A minibinder against a Colossusvirus GatB domain

The starting design is an 88-residue minibinder that lays its third and fourth helices against the Transamidase GatB domain protein of Colossusvirus. Every structure here is computed, and every binding outcome is inferred from those models, with nothing measured.

Target, possibly one domain of the protein: MGTLKNLQDASLAQRKEKGLYAAFLSMVLSNAQSAAKTKLREPSDDDALTAIYAEIKAYEKVLAGDPETGTDPLPADSAIALDLTAKVALLQGLVPKMVKGDDLRRAIQEAAVAADVTISPKAIGPIMKHLIEKHGRALIDGNDVKQMIATGV

Starting design: SEDERRRREAEEIMRKLRRLLKSLAARGGDREFLEEVEKQVEKALRTGDREDQKEAFRMLVKLAKYDLDPEEDEDLSDIMIYFAKLLQ

From the binder's third helix, Phe57 rests on target Val62 and Thr71, Val61 on Thr71, and Lys54 and Arg58 on Thr69. From its fourth, Leu76 and Ser77 meet target Ile80, Met80 meets Val62, Ile81 meets Tyr59 and Leu84, and Ala84 meets Ala58. Binder Lys65 and Lys85 form salt bridges with target Asp72 and Glu55, respectively.

Each trial makes two replacements in the template, the best design so far, and is judged against it. The starting design is the first template.

Trial 1. What do A64N and I81G do? Prediction: the variant is expected to be a weaker binder. No reliable pose emerges, so explanations are inferences from the template. Binder Ala64 only grazes target Leu74 and Ile80, nonpolar neighbors for an asparagine. Glycine removes the side chain covering target Tyr59 and Leu84 and may loosen the helix.

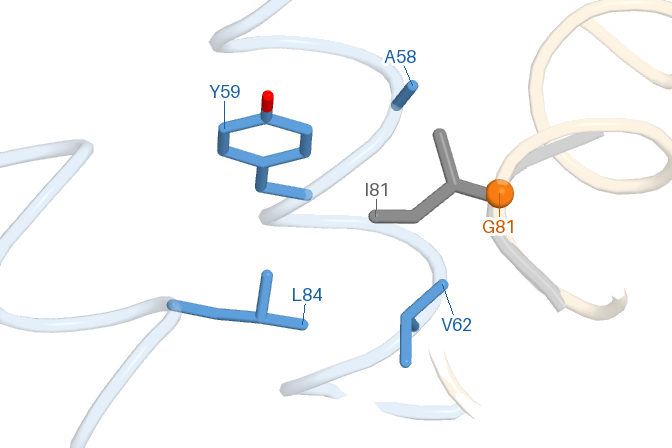
I81G overlaid on the template's pose near target Tyr59 and Leu84, with the old side chain gray, the new orange and target residues blue. Only one of the repeated predictions is pictured each time, with dashes for its possible hydrogen bonds; only those that persist from model to model count as bonds in the text.

Trial 2. How does A64F with A84S fare? Prediction: it underperforms in silico, with its placement uncertain. Phenylalanine may be too bulky at position 64, while serine brings a hydroxyl to the nonpolar contact with target Ala58.

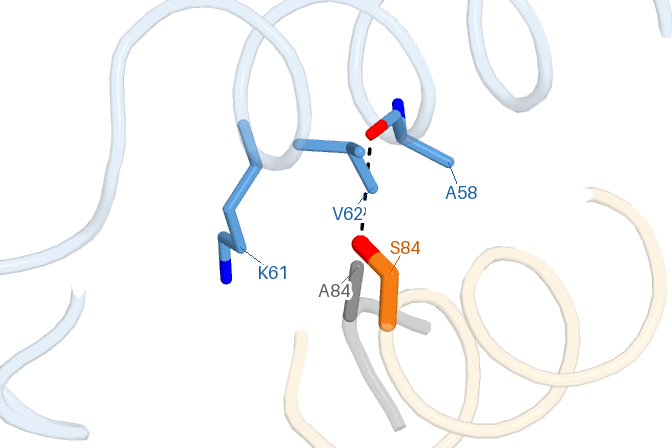
A84S beside target Ala58, Lys61 and Val62.

Trial 3. What if A64F is paired with S77W? Prediction: the effect on modelled binding is negative, and the pose is unsettled. Both original side chains are small and lie by target Ile80, so two aromatic rings could crowd it.

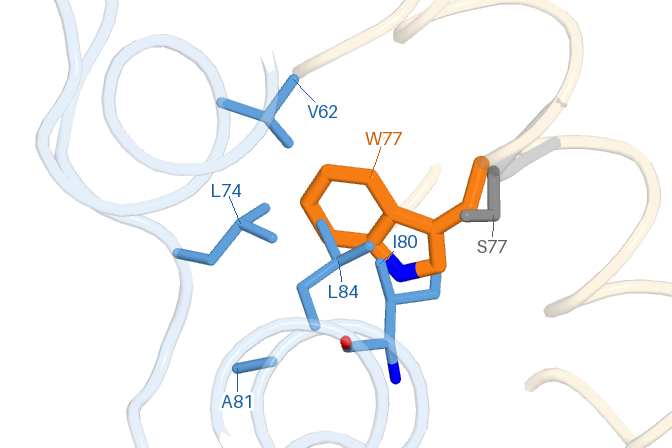
S77W overlaid on the template's pose near target Leu74, Ile80 and Leu84.

Trial 4. What follows from F57H and I81R? Prediction: computed binding is reduced, with no dependable docking. Histidine offers target Val62 and Thr71 a smaller, more polar ring, and arginine brings charge to Tyr59 and Leu84. Either could disrupt hydrophobic packing.

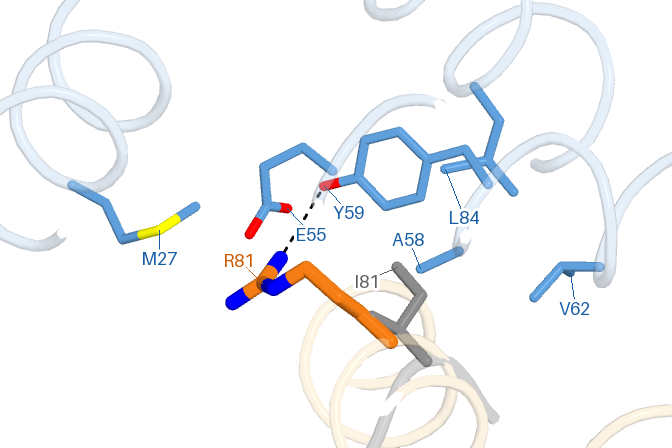
I81R with target Glu55, Tyr59 and Leu84.

Trial 5. How do L76N and M80A compare? Prediction: the pair is inferior by the score and cannot be placed with confidence. Binder Leu76 and Met80 cover target Ile80 and Val62, which a polar amide and a lone methyl probably do less well.

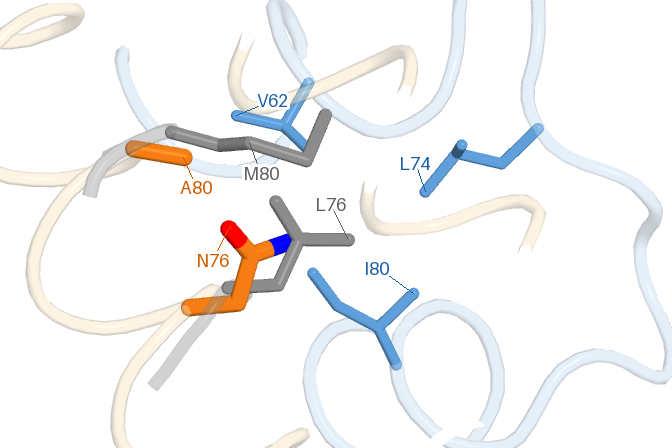
M80A and L76N near target Val62, Leu74 and Ile80.

Trial 6. What comes of A64L and K85Q? Prediction: weaker binding is expected, and the pose is unresolved. Neutral glutamine cannot keep the salt bridge to target Glu55. Leucine, like the other replacements at 64, is larger than alanine and may lack room.

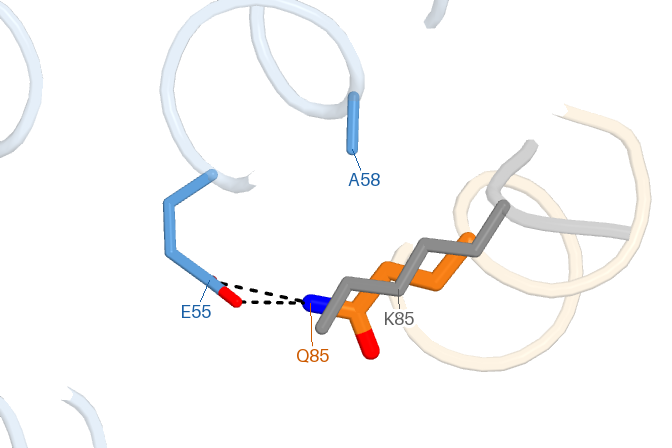
K85Q beside target Glu55 and Ala58.

Trial 7. What about L68I with M80E? Prediction: this variant underperforms in silico and finds no clear pose. Binder Leu68, in a loop, has no lasting target contact in this template. Glutamate is the likelier culprit, since it would put a charge against target Val62.

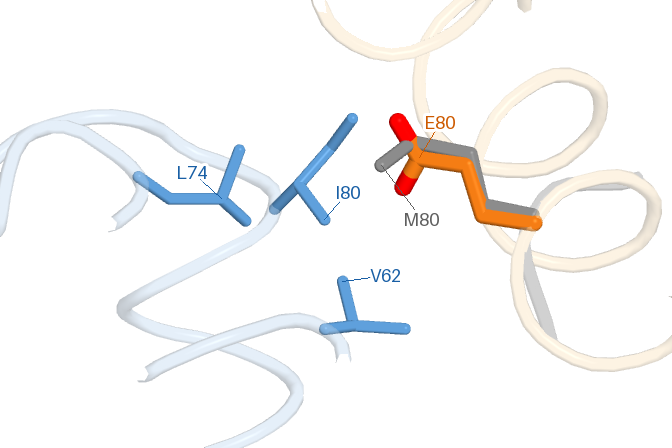
M80E overlaid on the template's pose near target Val62, Leu74 and Ile80.

Trial 8. What happens with S77G and K85R? Prediction: modelled binding is reduced, and the docking is doubtful. Glycine gives up serine's contact with target Ile80 and may destabilize the helix. Arginine keeps the charge facing Glu55, but its different shape may matter.

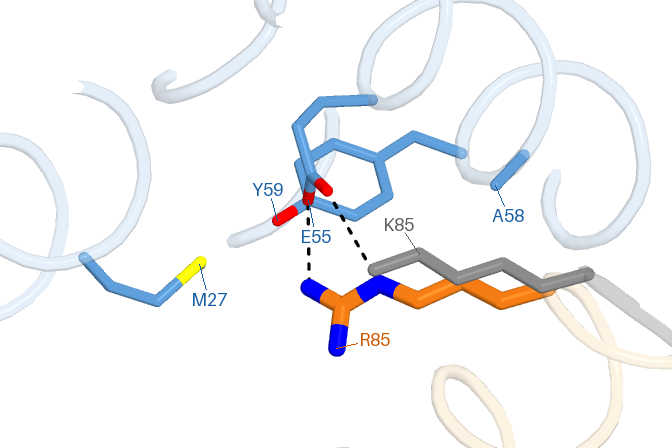
K85R with target Glu55, Ala58 and Tyr59.

Trial 9. Where do I81L and K85Y lead? Prediction: the computed effect is negative, with no trustworthy pose. Leucine stays hydrophobic but branches differently against target Tyr59 and Leu84, and tyrosine forfeits the charge pairing with Glu55.

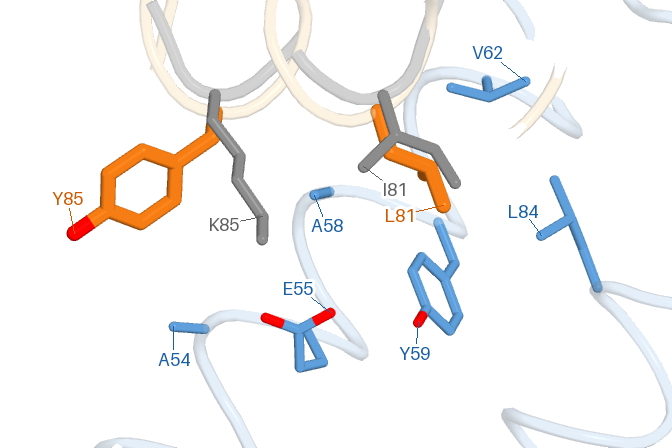
I81L and K85Y near target Glu55, Tyr59 and Leu84.

Trial 10. What do V61M and I81V do? Prediction: the variant is expected to be a much stronger binder, and it becomes the template. Where binder Val61 reached only target Thr71, the longer, flexible methionine also reaches Val62 and Leu74. Val81 keeps isoleucine's contacts with Tyr59 and Leu84. Binder Phe57 adds a contact with target Lys61, and Met80 with target Ile80. The helices may seat more closely, though neither replacement can be credited alone.

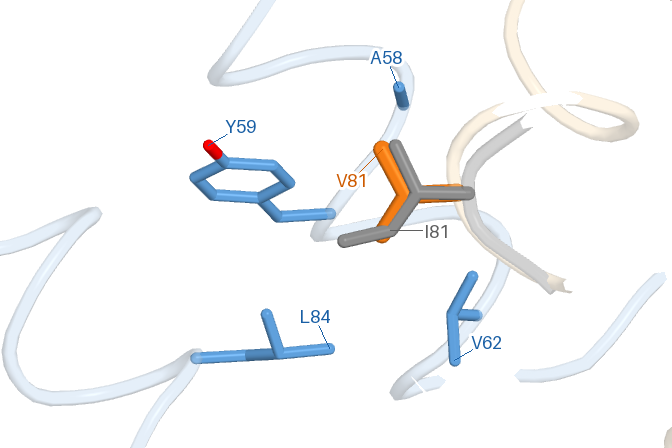
I81V with target Ala58, Tyr59, Val62 and Leu84.

Trial 11. How do L20A and Q88N fare? Prediction: they outperform the template in silico and are carried forward. Position 20, in the binder's first helix, stays off the interface. At the binder's tip, Gln88 hydrogen-bonds to the backbone of target Ala54, whereas the shorter asparagine bonds to Lys61; both lean on Lys57. That switch may outweigh two lost contacts, binder Arg50 with target Glu68 and binder Val81 with target Leu84, although L20A could contribute indirectly.

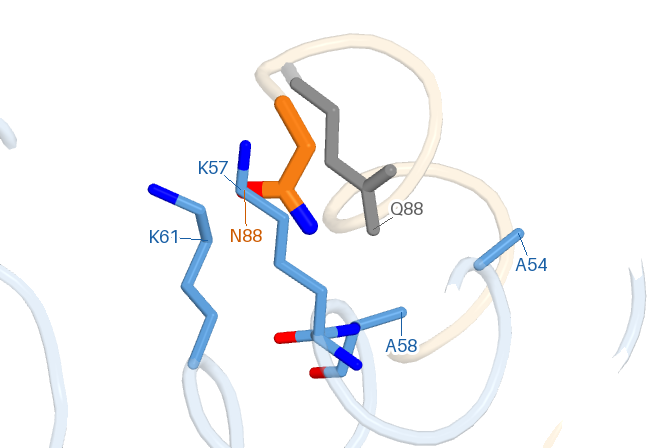
Q88N among target Ala54, Lys57 and Lys61.

Trial 12. What follows from L68M and V81A? Prediction: computed binding is sharply reduced. In this template binder Leu68 rests on target Ile80, a contact methionine does not hold. Ala81 still touches target Tyr59, with less surface to offer. Binder Ser77 also leaves Ile80, and Asn88 loses its bond to target Lys61. New contacts from binder Arg50 and Lys54 to target Glu68 apparently cannot compensate.

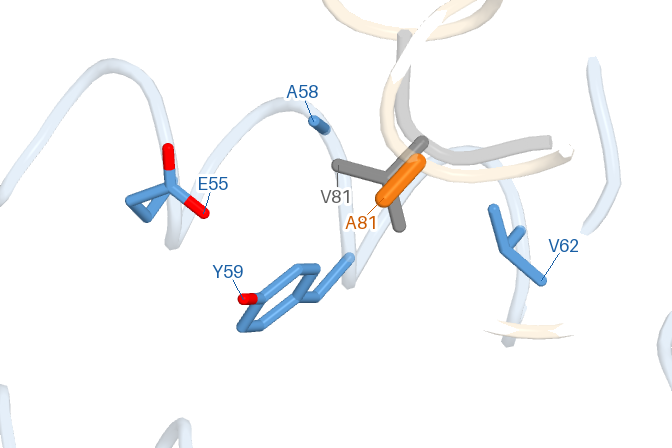
V81A near target Ala58, Tyr59 and Val62.

Trial 13. What happens with M61G and Y66L? Prediction: modelled binding is essentially unchanged, and the template stays. Glycine gives up target Val62 and Leu74 and only brushes Thr71, while binder position 66 makes no lasting contact either way. Binder Lys65 regains its salt bridge to target Asp72, and Arg58 shifts from target Thr71 to Gly70, perhaps offsetting the loss. Met61 therefore looks less essential than its contacts suggest.

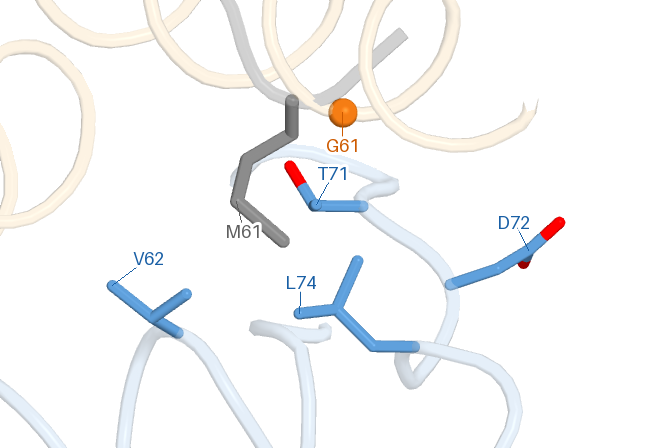
M61G beside target Val62, Thr71, Asp72 and Leu74.

Trial 14. How do R58Q and N88L compare? Prediction: the variant is inferior by the score. Arg58 lies against target Thr69 and Thr71; glutamine keeps Thr71 and hydrogen-bonds to the Thr69 backbone. Leu88 touches target Lys57 and Ala58 but cannot hydrogen-bond to Lys61. Losing that bond may be the cost, even though binder Leu87 now contacts the lysine.

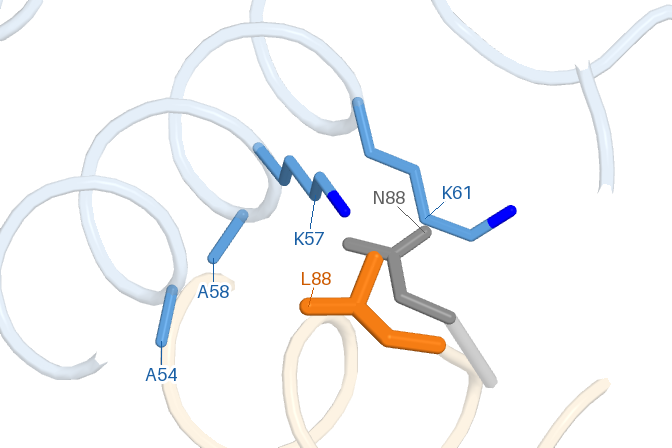
N88L with target Lys57, Ala58 and Lys61.

Trial 15. What comes of R58S and P70V? Prediction: the computed effect is about neutral, so the template is retained. Serine scarcely reaches target Thr69 and Thr71, valine loses the loop proline's contacts with Ala79 and Asp83, and binder Phe57 leaves Thr71. The contacts do not explain why this costs so little.

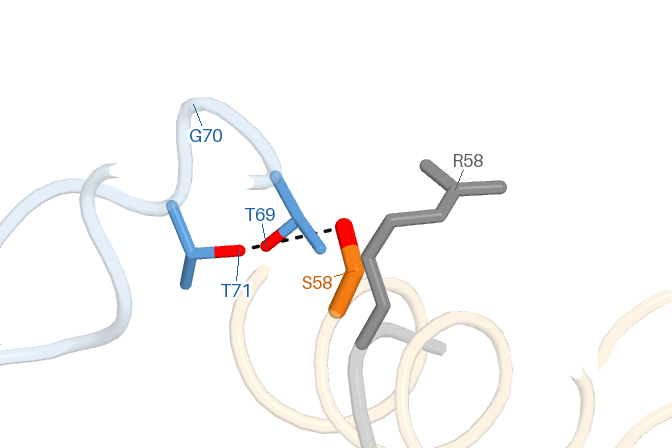
R58S near target Thr69, Gly70 and Thr71.

Trial 16. What do V81R and K85Y do? Prediction: a much weaker binder is expected. Arg81 keeps target Tyr59, reaches Met27 and forms a salt bridge with Glu55. Tyr85 lies on target Ala54, Glu55 and Ala58, without lysine's salt bridge. Elsewhere, binder Lys54 pairs with target Glu68 and Asn88 bonds to the Ala54 backbone. Despite these additions, two bulky side chains may fit poorly here, and Arg81 may partly bury its charge.

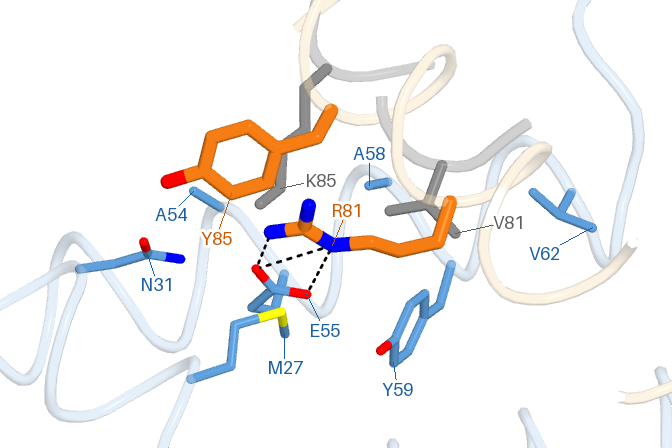
K85Y and V81R among target Met27, Ala54, Glu55, Ala58 and Tyr59.

The best design overall comes from trial 11 and carries L20A, V61M, I81V and Q88N. Its modelled interface is confident, and its predicted binding is greatly improved over the start.

Final design: SEDERRRREAEEIMRKLRRALKSLAARGGDREFLEEVEKQVEKALRTGDREDQKEAFRMLMKLAKYDLDPEEDEDLSDIMVYFAKLLN

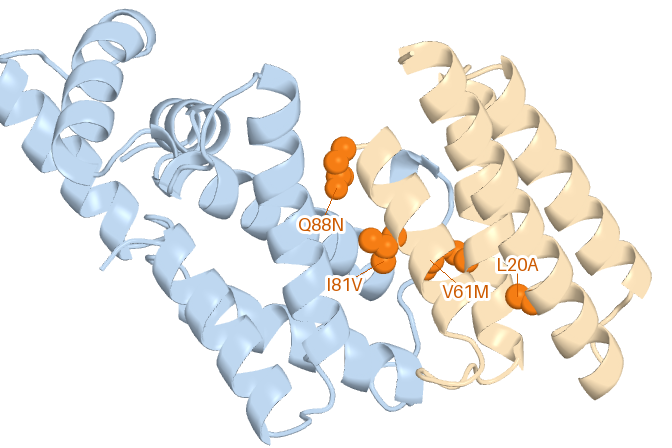
The final complex, with the target pale blue, the binder pale orange and side chains that differ from the start as orange spheres.

Because replacements came in pairs, advice on single positions is tentative. The predictions favor nonpolar cover for target Val62, Tyr59 and Ile80: binder Phe57 and Met80 on the first, a compact Val81 on the second, and Leu68 with a small Ser77 on the third. They favor alanine at binder positions 64 and 84, Lys85 opposite target Glu55, and a short hydrogen-bonding residue such as Asn88 by target Lys61. Met61 extends the packing but appears replaceable, as do Arg58 and Pro70. They disfavor bulk at binder positions 64 and 77, charge at 80 or 81, shrinking 81 below valine, and giving up the lysine at 85.